The target is a metal-binding protein from Photobacterium, and the binder is a nanobody.

Target sequence: MNTFHAHDILNLLIESDTPYTLATLKTEVVDKFGADATFYTCKLKDLSIEQLLQFFVEKNKVTINDDIVTANIANMCHH
Starting binder sequence: EVQLVESGGGVVQPGGSLRLSCVASRIDFSNSLLAWYRQTPGNQRDWLATINSGGGAQYADSVKGRFTVSRDNAKNTVYLQMNSLRPEDTALYYCRDVLFDYWGQGTLVTVSS

Computed backbone of the complex, before any changes:
Amino acid sequence: MNTFHAHDILNLLIESDTPYTLATLKTEVVDKFGADATFYTCKLKDLSIEQLLQFFVEKNKVTINDDIVTANIANMCHH
Amino acid sequence: EVQLVESGGGVVQPGGSLRLSCVASRIDFSNSLLAWYRQTPGNQRDWLATINSGGGAQYADSVKGRFTVSRDNAKNTVYLQMNSLRPEDTALYYCRDVLFDYWGQGTLVTVSS
Repeated sequence: MNTFHAHDILNLLIESDTPYTLATLKTEVVDKFGADATFYTCKLKDLSIEQLLQFFVEKNKVTINDDIVTANIANMCHH
Repeated sequence: EVQLVESGGGVVQPGGSLRLSCVASRIDFSNSLLAWYRQTPGNQRDWLATINSGGGAQYADSVKGRFTVSRDNAKNTVYLQMNSLRPEDTALYYCRDVLFDYWGQGTLVTVSS
């Protein structure tokens, strides 16, 4: 089972030319990282994509409205 | 099993107010991202508001200033306070656990003179 840094998901969002929905983001995550991928931060590990997104929303790194996933660029600088 | 149960719908005159409730069970409520939607017959569900675990809220332009979403984590309940209601607000109103895609069955709001 492969584990990846949470920042890899933030980079996907920042670098994308088109907005992700939850559905398209989850599909892309499976395609790039595998269906069983987990994610870690400095303090958390073994997060699913749903748990990671929950963490990002909680920390204001990401906003999700009407299924559109948006990275909050101003909050990225405080990594 | 996860359940989301909306209540508080009813018939109200234009300019009136209603408060909807959604009680959640068997979810990690205090960490959840919750949203309200509404649906009229023959149309897709329209997003209205989203509230994060810390209480931060976002609103669709069509309801901004009239609707307020709030949550009470001790009661596993999310609320939608609807003020200055208009006939076009007539719809079936749903709550949703956004990240895990759980939906309630809806509560009907009718705004008519």

Every structure and every binding outcome described here was computed by a structure prediction model, and none was measured in the laboratory. Residues are numbered sequentially along each chain as shown, not by an antibody numbering scheme.

Following N31Q, the binder was predicted to bind the target about as strongly as before. Position 31 lies in CDR1 of the binder, where the backbone of Asn31 hydrogen-bonded to Gln54 on a target helix and its side chain rested against the same residue. Gln31 kept both contacts. Asparagine and glutamine carry the same amide group, so the extra length probably offered nothing new here. The working design kept Asn31.

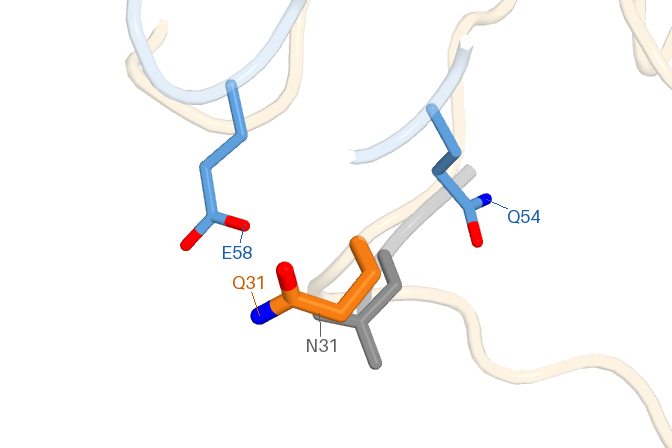
Close-up of N31Q, with the old side chain in gray, the new one in orange and target residues Gln54 and Glu58 in blue. Throughout, dashed lines are the polar contacts of just the one model drawn; the text goes by what most predictions agree on, which may be fewer bonds.

S32D, applied to the starting binder, was predicted to yield a binder of the target roughly equivalent to the working design. Ser32, also in CDR1, had made only marginal contact with the target's Gln54. Asp32 formed a hydrogen bond to that glutamine, but in the same model the backbone of the binder's Leu99 lost its hydrogen bond to the target's Lys26. The gain and the loss may have offset each other. Ser32 was retained.

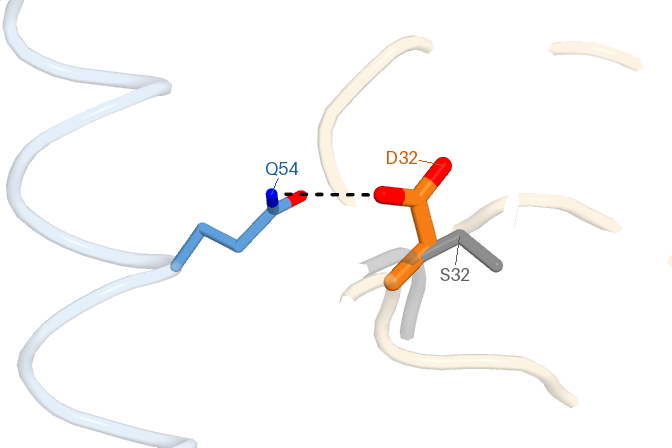
Close-up of S32D beside target residue Gln54.

The predicted outcome of F100P was a destabilized complex with the target. Phe100 sits in CDR3 of the binder and lay against the target's Glu50, on a helix. With Pro100 the model did not settle on a reliable placement, so no new contacts can be read. Proline has no aromatic ring and is smaller than phenylalanine, and the loss of that broad surface may explain the result. Phe100 stayed.

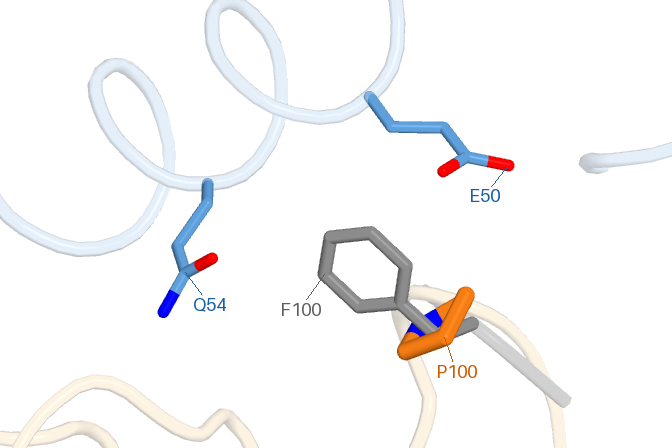
Close-up of F100P, with target residues Glu50 and Gln54.

Following S53Q, the binder was predicted to bind the target more strongly. Ser53, in CDR2, had only grazed the target's Glu58. The side chain of Gln53 hydrogen-bonded to the backbone of the target's Gln54 and also lay against Val57 and Glu58. A longer, polar side chain probably could reach a stretch of helix that serine left largely unused. This replacement was carried forward, so the working design now had Gln53.

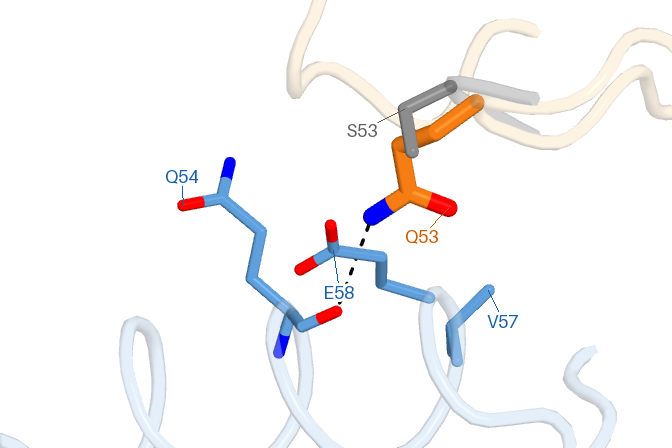
Close-up of S53Q, with target residues Gln54, Val57 and Glu58.

Q58I, applied to the working design, was predicted to yield a much looser binder of the target. Gln58, in CDR2, had rested against Asn65 on a target strand. The model of the isoleucine variant was too uncertain to show what replaced that contact. Isoleucine cannot hydrogen-bond through its side chain, which probably makes it a poor partner for a polar asparagine. The working design kept Gln58.

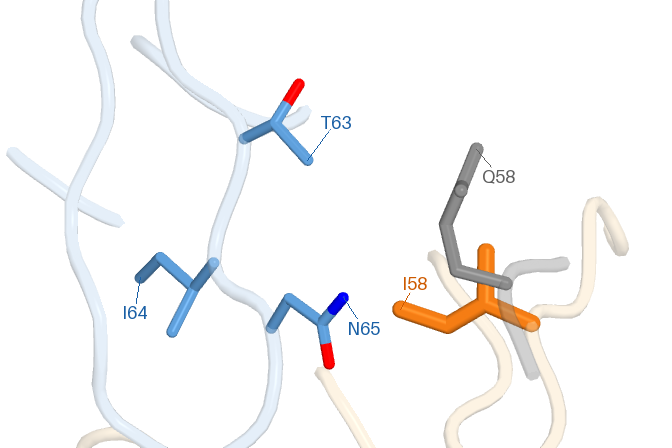
Close-up of Q58I, with target residues Thr63, Ile64 and Asn65.

The predicted outcome of R96V was a strongly destabilized complex with the target. Arg96, in CDR3, had formed a salt bridge with Asp67 in a target loop. Valine carries no charge, so it cannot make that salt bridge, and the model gave no dependable arrangement in its place. Loss of the charge pairing is the likely reason for the large decline. Arg96 remained.

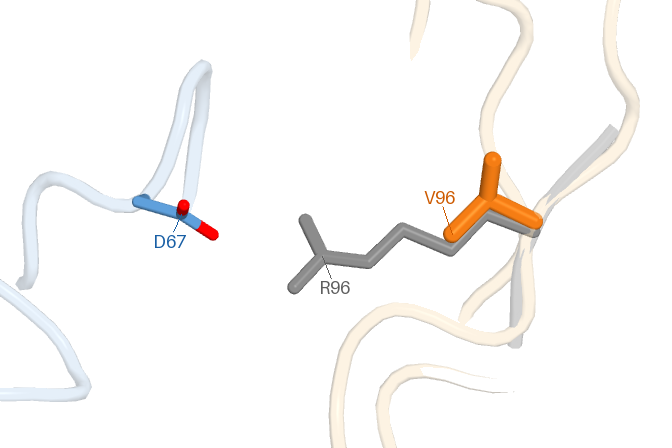
Close-up of R96V, laid onto the earlier design's pose, with target residue Asp67.

Following F100L, the binder was predicted to bind the target much more weakly. This returned to the CDR3 position where Phe100 met the target's Glu50. Leucine is hydrophobic but not aromatic, and as with proline, the prediction gave no trustworthy contacts. Both results are consistent with a need for an aromatic ring here, although nothing in the contacts explains why leucine fared worse than proline. Phe100 was kept again.

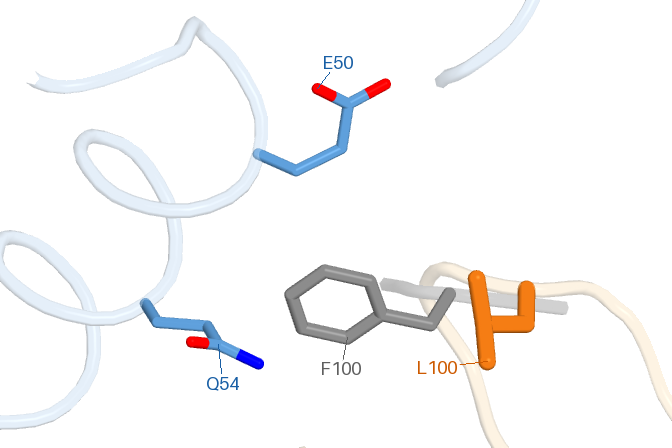
Close-up of F100L, with target residues Glu50 and Gln54.

L33F/V98A/L99I, applied together to the working design, was predicted to yield a much looser binder of the target. In CDR1, Leu33 had rested against the target's Val57 and Ile64. In CDR3, Val98 had touched Leu22, Ile64 and Asp67 only lightly, while Leu99 had lain against Leu53 and Gln54. The variant's interface could not be modelled with confidence. All three replacements are hydrophobic, so a change of shape may matter more than a change of polarity, but the trial cannot say which one did the harm. None was adopted.

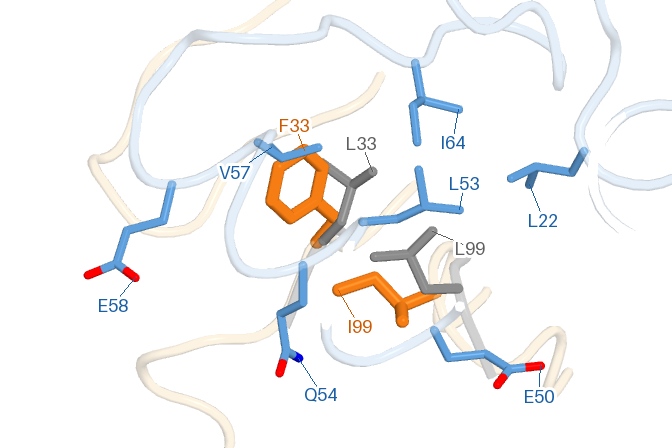
Close-up of L33F and L99I, laid onto the earlier design's pose, with target residues Leu22, Glu50, Leu53, Gln54, Val57, Glu58 and Ile64.

The predicted outcome of S32T/L33H/T50R was a strongly destabilized complex with the target. Ser32 had made slight contact with the target's Gln54, Leu33 had covered Val57 and Ile64, and Thr50, in CDR2, had just met Ile64 and Asn65. No reliable pose emerged for the variant. Placing a polar histidine against two hydrophobic target residues is one plausible cause, and the bulk of Arg50 is another, but the three effects cannot be separated. The working design was unchanged.

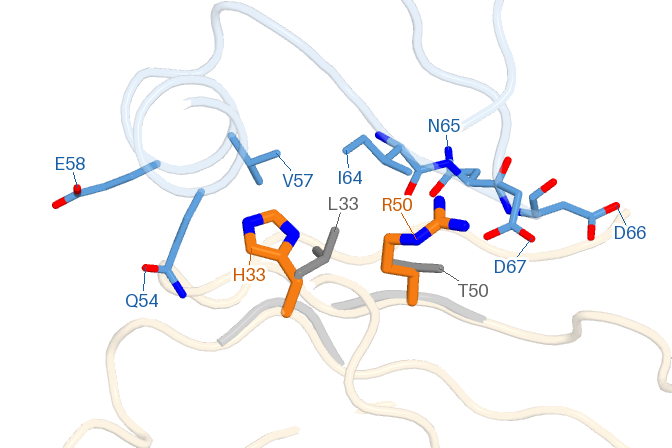
Close-up of L33H and T50R, laid onto the earlier design's pose, with target residues Gln54, Val57, Glu58, Ile64, Asn65, Asp66 and Asp67.

Following V98T, the binder was predicted to bind the target more weakly. Val98, in CDR3, made light contact with the target's Leu22, Ile64 and Asp67, and Thr98 made the same light contacts. The listed contacts therefore do not account for the decline. Threonine is close to valine in size but more polar, which may suit the hydrophobic neighbors Leu22 and Ile64 less well. Val98 was retained.

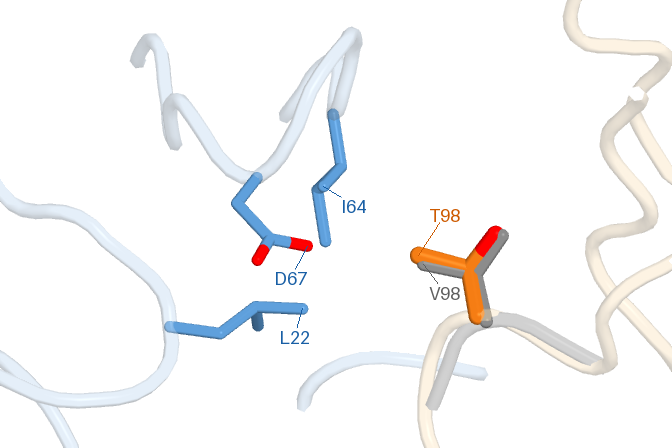
Close-up of V98T, with target residues Leu22, Ile64 and Asp67.

N52K, applied to the working design, was predicted to yield a much looser binder of the target. Asn52, in CDR2, had made slight contact with Val57 on the target's helix and Asn60 in the loop beyond it. The lysine variant gave no dependable pose. A long, positively charged side chain has little to gain from a hydrophobic valine, which may be part of the reason. Asn52 stayed.

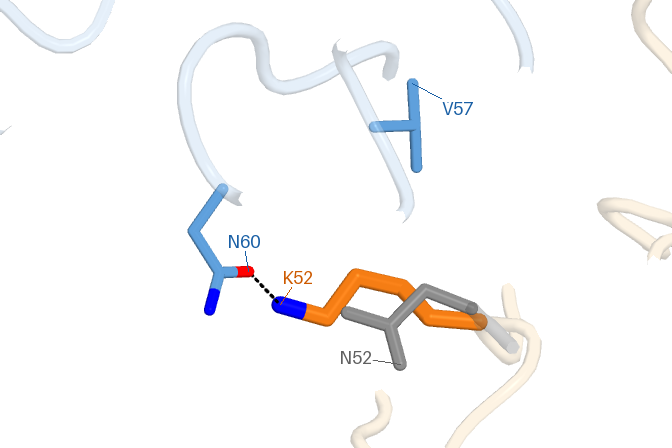
Close-up of N52K, with target residues Val57 and Asn60.

The predicted outcome of N31R was a more stable complex with the target. Asn31 had contacted only the target's Gln54, through a backbone hydrogen bond and side-chain packing. Arg31 kept both, added a side-chain hydrogen bond to Gln54 and formed a salt bridge with Glu58. Glutamine at this position had changed little, which suggests that the positive charge, and not length alone, made the difference. Arg31 was carried forward into the working design.

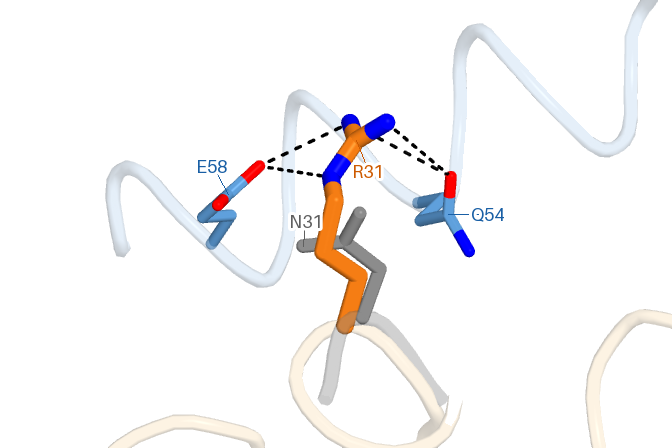
Close-up of N31R, with target residues Gln54 and Glu58.

Following N52Q/Q58D/F100W, the binder was predicted to bind the target more strongly. In CDR2, Asn52 had only brushed the target's Val57, whereas Gln52 lay firmly against it. Gln58 had rested on Asn65, and Asp58 kept that contact and added a hydrogen bond. In CDR3, Phe100 had met Glu50 alone, while the larger aromatic Trp100 covered Glu50, Gln51 and Gln54. Two unchanged residues also gained hydrogen bonds, Thr50 to Asn65 and the backbone of Leu99 to Lys26. The broader contact may explain the gain, but its shares cannot be assigned from this trial. All three replacements entered the working design.

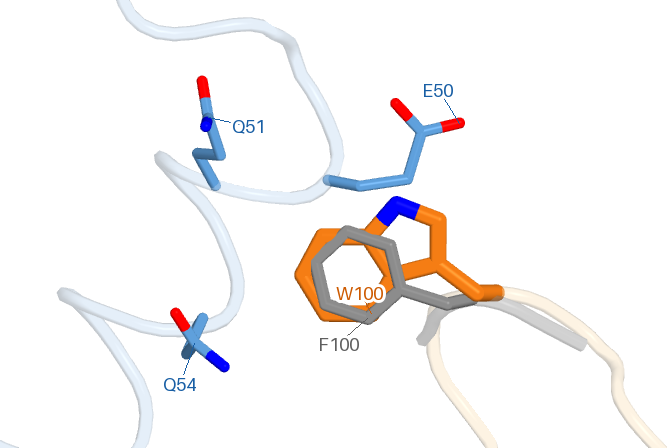
Close-up of F100W, with target residues Glu50, Gln51 and Gln54.

R31G/R96F/L99I, applied to the working design, was predicted to yield a much looser binder of the target. Arg31 had paired with the target's Glu58 and hydrogen-bonded to Gln54, Arg96 had formed its salt bridge with Asp67, and Leu99 had lain against Leu53 and Gln54. The model offered no confident replacement for these contacts. Neither glycine nor phenylalanine is charged, so losing two salt bridges is a likely contributor, though the part played by Ile99 remains unknown. The working design kept all three original residues.

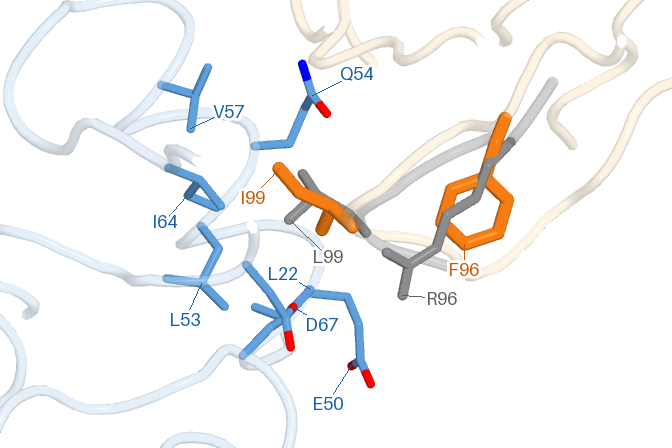
Close-up of R96F and L99I, with target residues Leu22, Glu50, Leu53, Gln54, Val57, Ile64 and Asp67.

The predicted outcome of S32G/D58Y/R96V was a strongly destabilized complex with the target. Ser32 had touched Gln54 lightly, Asp58 had hydrogen-bonded to Asn65, and Arg96 had paired with Asp67. The resulting pose was too uncertain to interpret. R96V alone had already brought a large predicted loss in an earlier working design, so the missing charge probably contributed here too. The effects of Gly32 and Tyr58 cannot be isolated. No replacement was adopted.

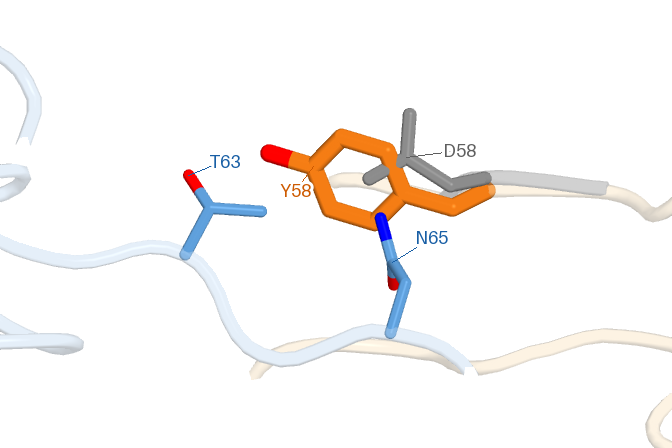
Close-up of D58Y, laid onto the earlier design's pose, with target residues Thr63 and Asn65.

Following D58E, the binder was predicted to bind the target more weakly. Asp58 had both hydrogen-bonded to the target's Asn65 and rested against it. Glu58 of the binder kept the packing but lost the hydrogen bond. The two side chains carry the same charge and differ by one carbon in length, so the shorter acid probably suits this spot better. Asp58 was retained.

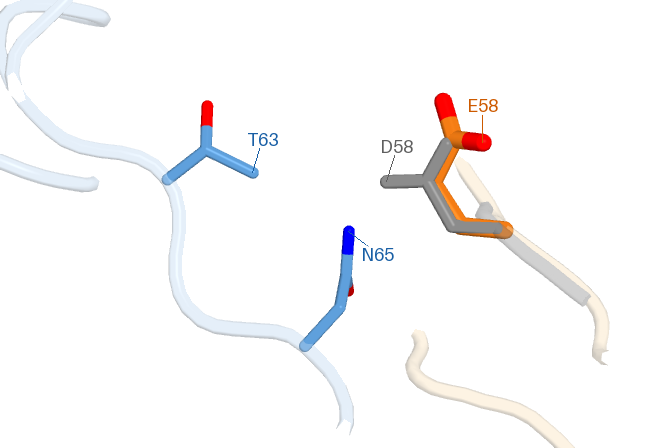
Close-up of D58E, with target residues Thr63 and Asn65.

The best design overall was therefore the one carrying N31R, N52Q, S53Q, Q58D and F100W, and it was predicted to bind far more strongly than the starting binder.

Final binder sequence: EVQLVESGGGVVQPGGSLRLSCVASRIDFSRSLLAWYRQTPGNQRDWLATIQQGGGADYADSVKGRFTVSRDNAKNTVYLQMNSLRPEDTALYYCRDVLWDYWGQGTLVTVSS

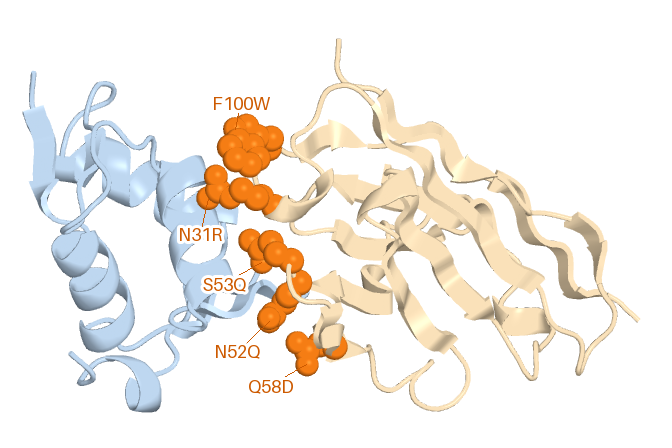
The whole final complex, with the target in pale blue, the binder in pale orange and the side chains that differ from the start as orange spheres.

Taken together, the predictions favor a binder that matches charge and polarity around the edge of this site while keeping hydrophobic contacts where the target is hydrophobic. Arginine is favored at position 31, where it can pair with the target's Glu58, and at position 96, where it can pair with Asp67. Replacing Arg96 with valine alone was predicted to be very costly. Gln53 is favored for its reach to the helix at Gln54 and Glu58.

Position 58 faces Asn65 and appears to want a short, polar side chain that can hydrogen-bond. Aspartate was predicted to be better than glutamate there, and isoleucine did badly in place of the original glutamine. Position 100 appears to want an aromatic side chain, since proline and leucine both fell short of phenylalanine. Tryptophan is a promising choice, but it arrived together with Gln52 and Asp58, so its own contribution is unproven. The same caution applies to Gln52, although lysine at that position is clearly disfavored.

Leu33, Val98 and Leu99 are best left alone. They lie near the target's hydrophobic residues, and no replacement tried at any of them was predicted to help, although only V98T was tested by itself. What the predictions advise against, then, is removing the charge at position 96, giving up the aromatic ring at position 100, or putting a lysine beside Val57.